Biochemist: The target is an XRE family transcriptional regulator from Alphaproteobacteria, and the binder is a 93-residue minibinder.

The target sequence is MTPFGYKMRQLRADKNVTQQQQADFLGVSKAYISALENGARGKPSTVLVDQICVWLGLIWDDAEELKRLATLSHPKPTIDVRKHTPDAVMLANMMAQNIERLDDQDCRLLLTALEKRLR

The starting binder is SASHAARLALLKDNAEKLEKSIELGKEYRKEIKKAKSQGDKEAVAAKYAKKIAEVLGQKISPEKMLKNFDRRFKETKERYDKVKAAIEKLEAQ

Modelled complex:
């Protein structure tokens, strides 16, 4: 499940709405929404995220967070390391080769370290 | 139908909240112009972030409100227009 998918399930619960009601409003199938939430149909488009914000009445902080999580929900992210340092090239390749060996605790630790550096 | 009525009610509720938020944003703009110190500006932002948060039922950061208000206010008005257009379209069905 993507970060976008996890947030969408929270928002539906908070607003007391169903996935079918979401599908009806957006003019898409329930299966399409499930596939997006699980990463099976790629990153949610900007247009779709805007339509969800219209439907749920999200603006400012909540709308910006949903948009941010959508950008972090690409199932096959690409990292172009051309013109980067040897350490950056090694980091990207080790991540790509080993991500499936990292458990949830490992991923949370690395996310925290990365967020700290990007502050 | 019930689905049609539910969608319309949700959009109308959203439109009302956006309208109230726009009015509060106009008040904020007037008060922020009167604020002479950074501390006074932060207090105005905290006051209106709280008021708008209560209207919308969501968290609003006073810091982001102070830094990003003009862009966000324009976006809110654009969102209001989109919601109103969606209501008009749905009522015509």
């Amino acid at each position: 499940m993507t970060p976008f998918g996890y947030k969408m399930r929270q928002l539906r619960a908070d607003k007391n709405v169903t996935q079918q009601q979401q599908a009806d409003f957006l003019g898409v199938s329930k299966a399409y929404i499930s596939a997006l939430e699980n990463g099976a149909r790629g990153k949610p488009s900007t247009v779709l995220v805007d339509q969800i914000c219209v439907w749920l009445g999200l603006i400012w902080d909540d709308a910006e967070e949903l948009k941010r999580l959508a950008t972090l929900s690409h199932p096959k992210p690409t990292i172009d390391v051309r013109k980067h340092t040897p350490d950056a090239v090694m980091l990207a390749n080790m991540m790509a080769q080993n991500i499936e060996r990292l458990d949830d605790q490992d991923c949370r630790l690395l996310l925290t370290a990365l967020e700290k550096r990007l502050r | 139908s019930a689905s049609h009525a539910a969608r319309l009610a949700l959009l109308k509720d959203n439109a009302e909240k956006l309208e109230k938020s726009i009015e509060l944003g106009k008040e904020y703009r007037k008060e922020i112009k009167k604020a002479k110190s950074q501390g006074d500006k932060e207090a105005v932002a905290a006051k209106y972030a709280k008021k708008i948060a209560e209207v919308l039922g969501q968290k609003i950061s006073p810091e982001k409100m102070l830094k990003n208000f003009d862009r966000r206010f324009k976006e809110t008005k654009e969102r209001y227009d989109k919601v109103k257009a969606a209501i008009e379209k749905l009522e015509a069905q």

Where do they meet?

Structural biologist: At a target loop containing Gly57, Leu58, Ile59 and Trp60, and the helices around it. These present Gln21, Asp24, Phe25, Val54 and Trp55, along with acidic Asp61 and Glu64. All the structures and binding effects here are predicted by computation, not measured at the bench.

Biochemist: What does p.Arg72His do in the first round?

Structural biologist: Binder Arg72, in helix 3, lies against target Trp60, makes a backbone hydrogen bond with it, and forms salt bridges with Asp61 and Glu64. The mutation is predicted to be harmful. Histidine still touches Trp60 but gives up those polar contacts, probably because it is shorter and mostly uncharged. A new bridge from binder Lys64 to Asp61 apparently cannot compensate.

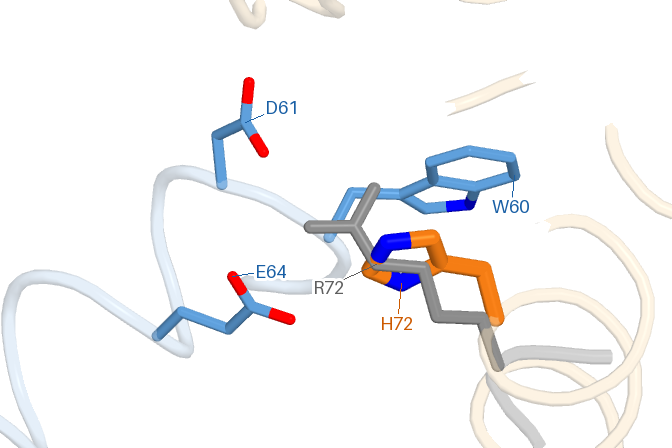
The p.Arg72His mutation, with the old side chain in gray, the new one in orange, and target Trp60, Asp61 and Glu64 in blue. Dashes in these pictures mark polar contacts in a single prediction; only those that persist from model to model count as bonds in the text.

Biochemist: And p.Arg72Phe, replacing the same arginine?

Structural biologist: The modelled interaction gets much weaker. Phenylalanine keeps the backbone hydrogen bond and rests against target Trp60 and Glu64, but cannot form salt bridges. Binder Arg71 also loses its bridge to Glu64, although Lys64 pairs with the target's acids. A nonpolar ring seems poorly suited to this acidic patch, and Arg72 stays.

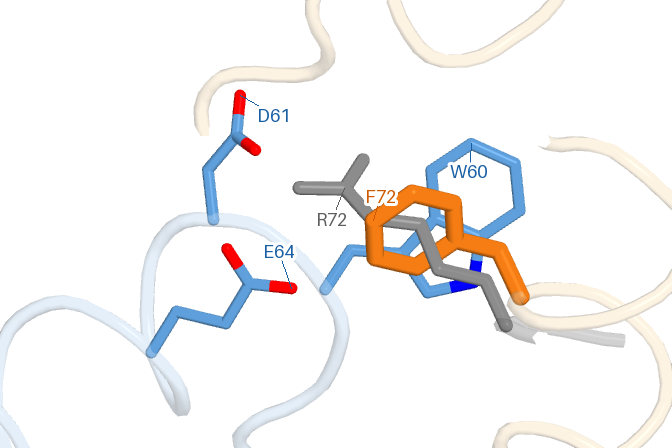
The p.Arg72Phe mutation beside target Trp60, Asp61 and Glu64.

Biochemist: What about p.Arg79Leu, further along helix 3?

Structural biologist: Binder Arg79 touches target Cys53, Val54 and Ile59 and hydrogen bonds to the Leu58 backbone, with the target's positive Lys67 nearby. Leucine is predicted to strengthen binding, so it enters the parent sequence, the best design so far. It sits against Cys53, Val54 and Gly57, while binder Val83 reaches Val54 and binder Ser3 bonds to Asp24. The likely benefit is keeping nonpolar contact without the charge repulsion.

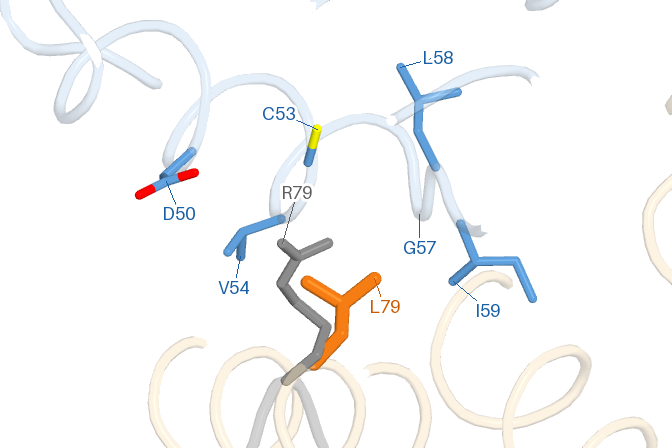
The p.Arg79Leu mutation with target Cys53, Val54, Gly57, Leu58 and Ile59.

Biochemist: How does p.Asn14His fare?

Structural biologist: In the binder's helix 1, Asn14 hydrogen bonds to the backbone of target Val54 and Trp55 and touches Gly57. Histidine is expected to hurt and is not kept. It bonds to the Trp55 and Gly57 backbone instead, and binder Leu11 shifts from Phe25 to Trp55. The larger ring may disturb how this helix sits.

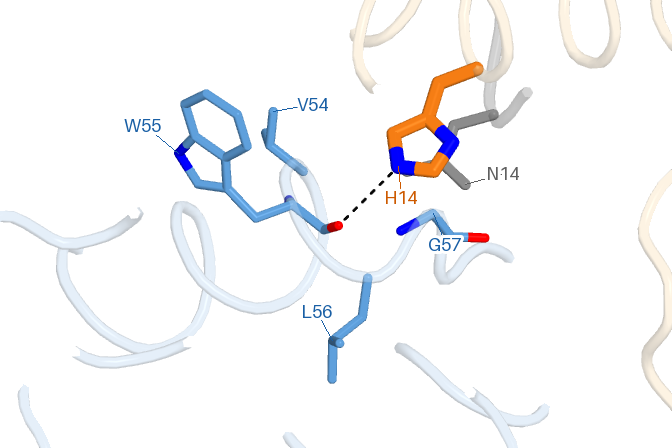
The p.Asn14His mutation near target Val54, Trp55, Leu56 and Gly57.

Biochemist: What happens with p.Arg72Gln?

Structural biologist: Binder Arg72 still lies on target Trp60 and pairs with Asp61 and Glu64. Glutamine is predicted to weaken binding, so the parent sequence stands. It touches Trp60 and hydrogen bonds to Glu64, which suggests that a neutral polar group cannot stand in for the charge.

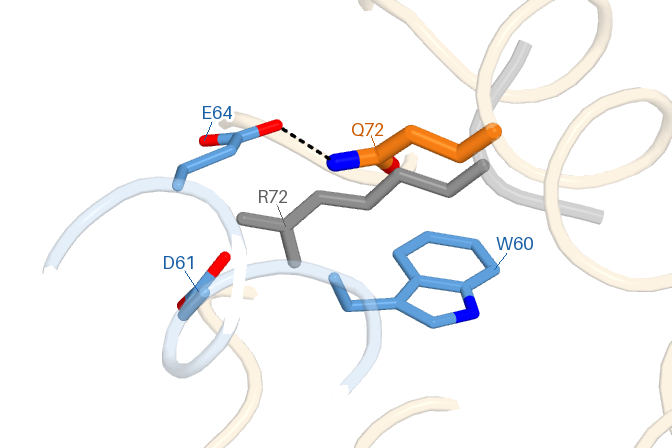
The p.Arg72Gln mutation with target Trp60, Asp61 and Glu64.

Biochemist: And p.Leu11Val, in helix 1?

Structural biologist: Binder Leu11 leans on target Phe25. With valine the modelled interaction gets weaker, and leucine stays. Valine still reaches Phe25, and binder Arg7 gains a salt bridge to Asp24, but binder Asn14 loses its bond to the Val54 backbone. A shorter, beta-branched side chain may support this helix less well.

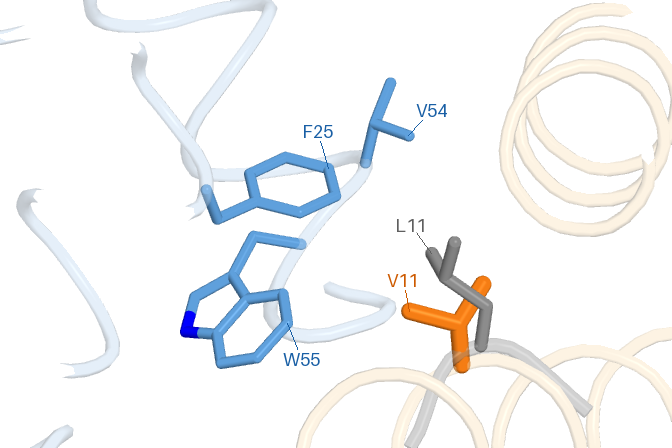
The p.Leu11Val mutation beside target Phe25, Val54 and Trp55.

Biochemist: What does the round with p.Arg71Tyr show?

Structural biologist: Arg71, in the binder's helix 3, forms a salt bridge with target Glu64. Replacing it is predicted to be very damaging, so it remains. Tyrosine finds no lasting contact with the target. Binder Lys64 picks up Glu64, while binder Ile52 slips off Trp60. Losing a well-placed positive charge probably accounts for part of the cost.

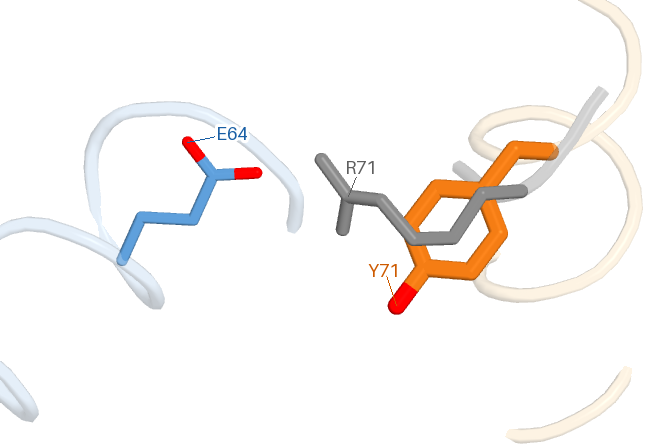
The p.Arg71Tyr mutation and target Glu64.

Biochemist: How about p.Val83Ile?

Structural biologist: Binder Val83, also in helix 3, touches target Val54. Isoleucine is expected to hurt and is left out. It meets the same residue, but binder Asn14 loses its hydrogen bond to the Val54 backbone. Perhaps the extra bulk nudges that neighbouring contact apart.

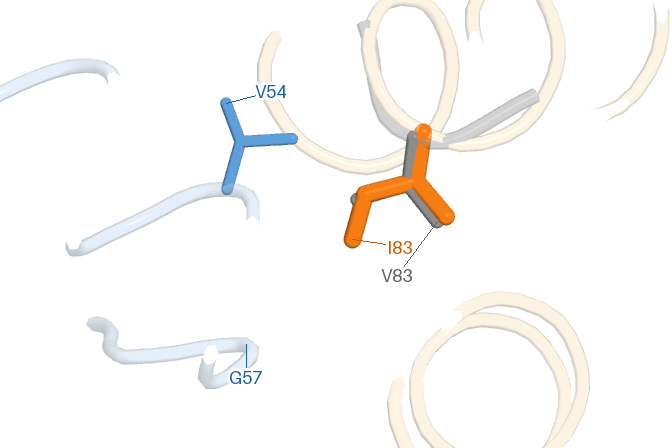
The p.Val83Ile mutation near target Val54 and Gly57.

Biochemist: What does p.Leu56Met do in the binder's helix 2?

Structural biologist: Binder Leu56 rests against target Ile59. Methionine is predicted to be helpful and joins the parent sequence. It also touches Ile59, while contacts with target Asp24 and between binder Leu79 and Gly57 drop away. Its flexible chain may fit better, but the contacts do not explain the gain.

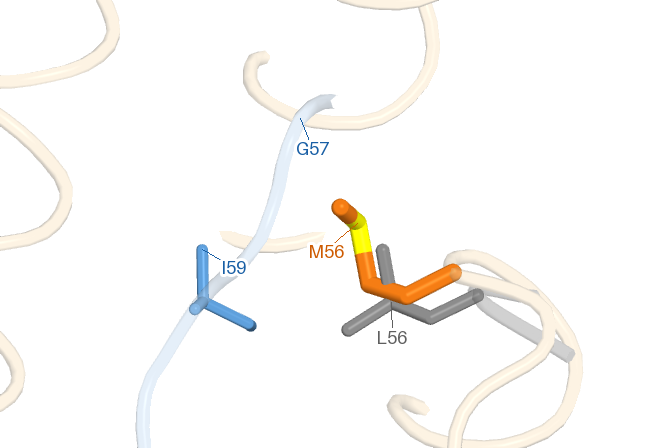
The p.Leu56Met mutation beside target Gly57 and Ile59.

Biochemist: And p.Met56Trp, replacing that methionine on target Ile59?

Structural biologist: That is predicted to be harmful, so methionine is retained. Tryptophan covers target Gly57 as well as Ile59, but binder Val83 parts from Val54. The ring may be too bulky to fit without shifting the rest of the binder.

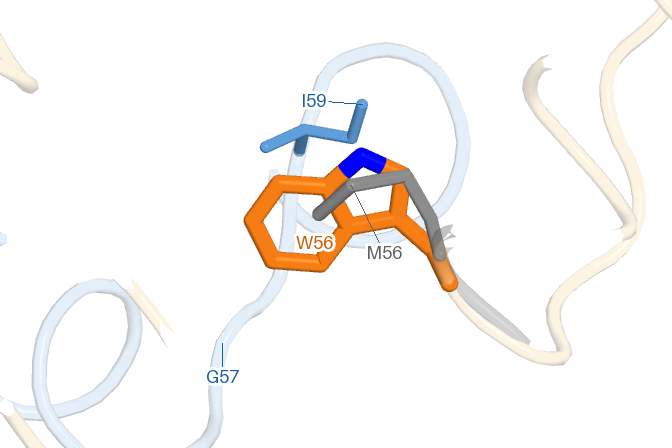
The p.Met56Trp mutation with target Gly57 and Ile59.

Biochemist: Back in helix 1, what about p.Arg7Asn?

Structural biologist: Binder Arg7 lies against target Phe25. Asparagine is predicted to be advantageous and is carried forward. It nestles against target Gln21, hydrogen bonding to its backbone and side chain and to Trp55. Binder Ser3 regains Asp24, and binder Ala86 now meets Phe25. A short amide, able to donate and accept hydrogen bonds, seems to match these polar groups better than the long arginine.

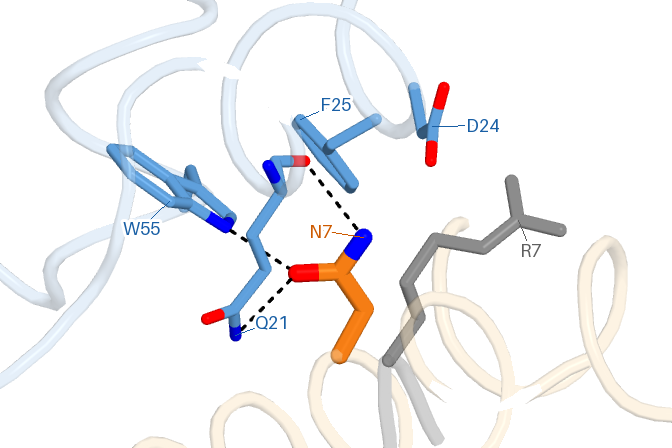
The p.Arg7Asn mutation among target Gln21, Asp24, Phe25 and Trp55.

Biochemist: And p.Ala6Gly, next door?

Structural biologist: Binder Ala6 only grazes target Gln21. Glycine is predicted to be harmless but brings no gain, so alanine stays. Its contact with Gln21 is just as faint, suggesting that the methyl group adds little to the interface.

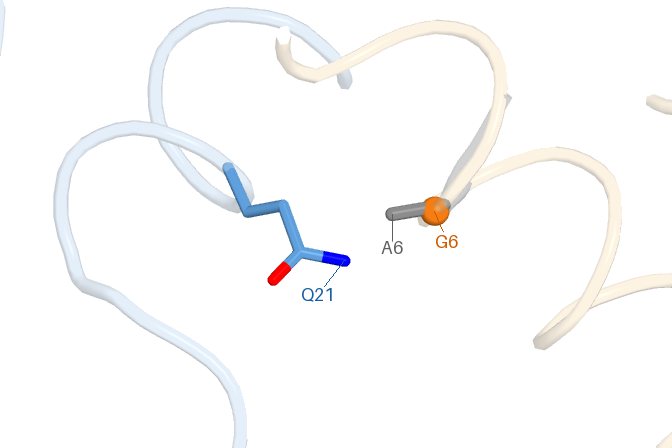
The p.Ala6Gly mutation near target Gln21.

Biochemist: How does p.Arg72Lys compare with the parent sequence?

Structural biologist: Binder Arg72 has its usual partners, target Trp60, Asp61 and Glu64. The modelled interaction stays about the same, and lysine is not adopted. It touches Trp60 and keeps a salt bridge to Glu64, though not to Asp61, and binder Arg71 loses its own bridge. Set beside histidine, phenylalanine and glutamine, this suggests that positive charge here matters more than the exact pairing.

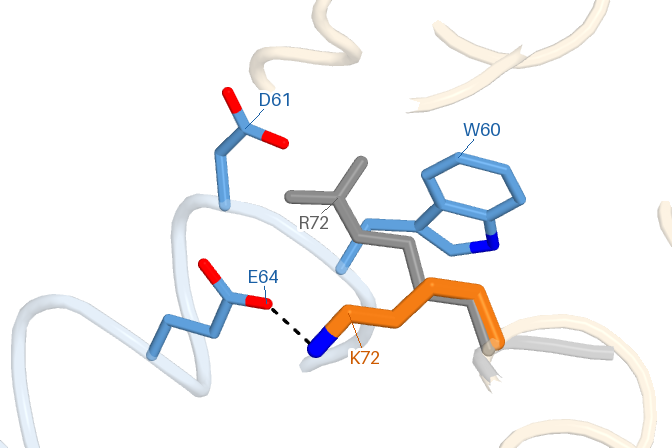
The p.Arg72Lys mutation beside target Trp60, Asp61 and Glu64.

Biochemist: What comes of p.Ala86Lys?

Structural biologist: Ala86, in the binder's helix 3, touches target Phe25. Lysine is predicted to be tolerated, without an advantage that would change the parent sequence. It keeps that contact, and binder Asn7 also reaches Phe25. There appears to be room for a longer side chain.

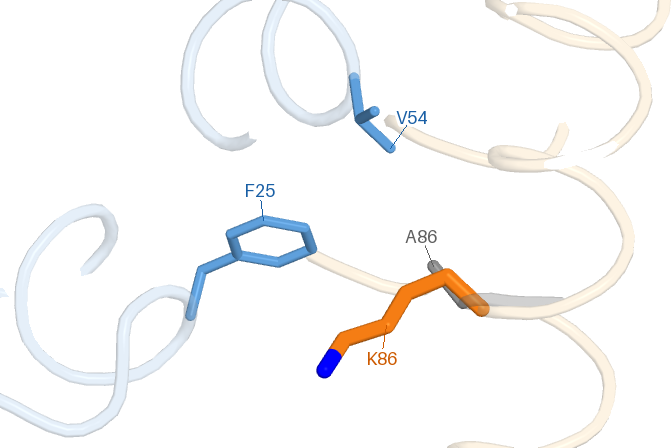
The p.Ala86Lys mutation with target Phe25 and Val54.

Biochemist: And p.Thr76Glu, in the same helix?

Structural biologist: Binder Thr76 hydrogen bonds to target Trp60. Glutamate is expected neither to help nor to hurt, so threonine remains. It preserves the bond and adds packing against Ile59 and Trp60. That may be offset by the cost of bringing a negative charge toward an acidic surface.

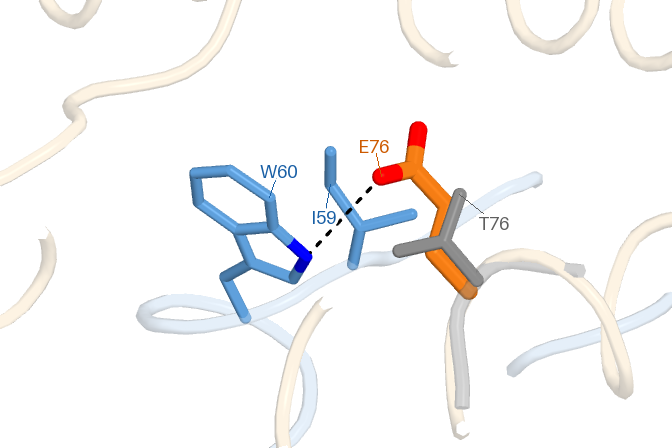
The p.Thr76Glu mutation beside target Ile59 and Trp60.

Biochemist: What about p.Ser61Asn?

Structural biologist: Binder Ser61, in the loop after helix 2, makes a backbone hydrogen bond to target Asp61. The swap is predicted to leave binding much as it is and is not taken up. Asparagine makes the same bond, presumably because a main-chain contact depends little on the side chain.

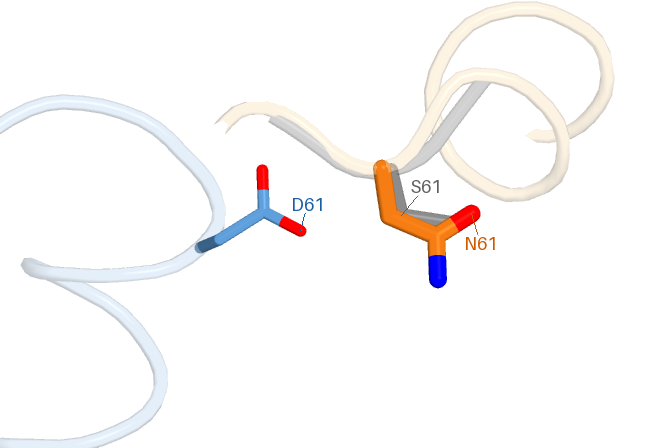
The p.Ser61Asn mutation and target Asp61.

Biochemist: What does p.Met65Val do?

Structural biologist: Binder Met65, in helix 3, is one of the residues surrounding target Trp60. Valine is predicted to be tolerated but no better, so methionine stays. Valine still touches Trp60, and binder Leu79 gains contact with Cys53 and Gly57. A smaller nonpolar group seems sufficient here.

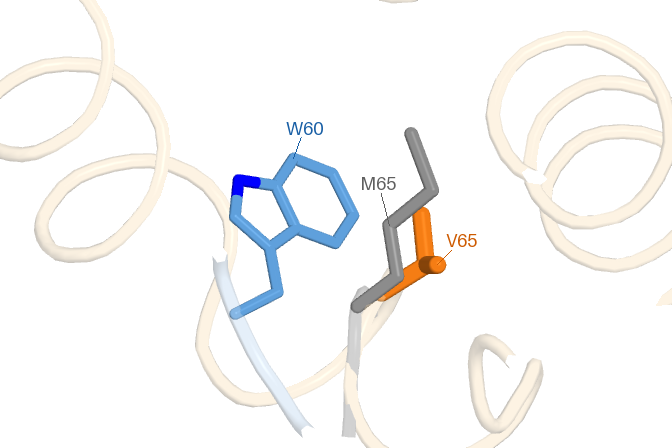
The p.Met65Val mutation beside target Trp60.

Biochemist: Which design comes out best overall?

Structural biologist: The one carrying p.Arg7Asn/p.Leu56Met/p.Arg79Leu. It is predicted to bind far better than the starting binder, and its interface is modelled with confidence.

Its sequence is SASHAANLALLKDNAEKLEKSIELGKEYRKEIKKAKSQGDKEAVAAKYAKKIAEVMGQKISPEKMLKNFDRRFKETKELYDKVKAAIEKLEAQ

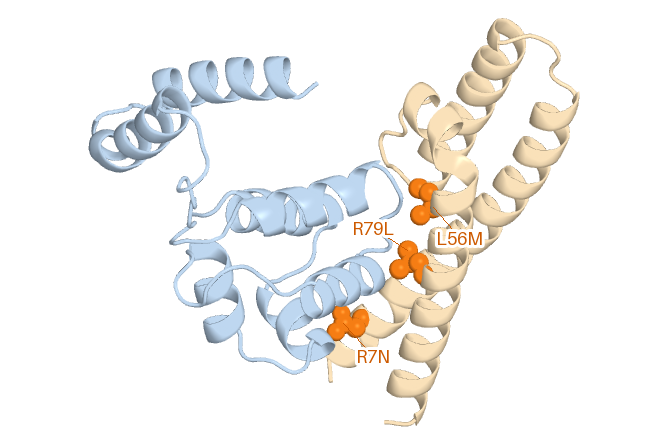
The whole final complex, with the target in pale blue, the binder in pale orange, and the side chains changed by p.Arg7Asn/p.Leu56Met/p.Arg79Leu as orange spheres.

Biochemist: So what does this target want from a binder?

Structural biologist: The predictions favor nonpolar cover for its loop and positive charge beside it. Binder Ile52, Ile60, Met65 and Phe69 surround target Trp60, and Met56 meets Ile59. Arginine at binder position 71 and arginine or lysine at 72 suit the acidic patch of Asp61 and Glu64.

Around target Val54 and Phe25, they favor leucine at binder positions 11 and 79 and valine at 83. Asparagine is preferred at 7, for hydrogen bonds to target Gln21 and Trp55, and at 14, for the Val54 and Trp55 backbone. Binder positions 6, 61, 65, 76 and 86 each accept the one alternative tried.

The predictions argue against giving up the binder's charge at 71 or 72, placing arginine at 7 or 79, or shortening Leu11. They also disfavor the extra bulk of histidine at 14, tryptophan at 56 and isoleucine at 83.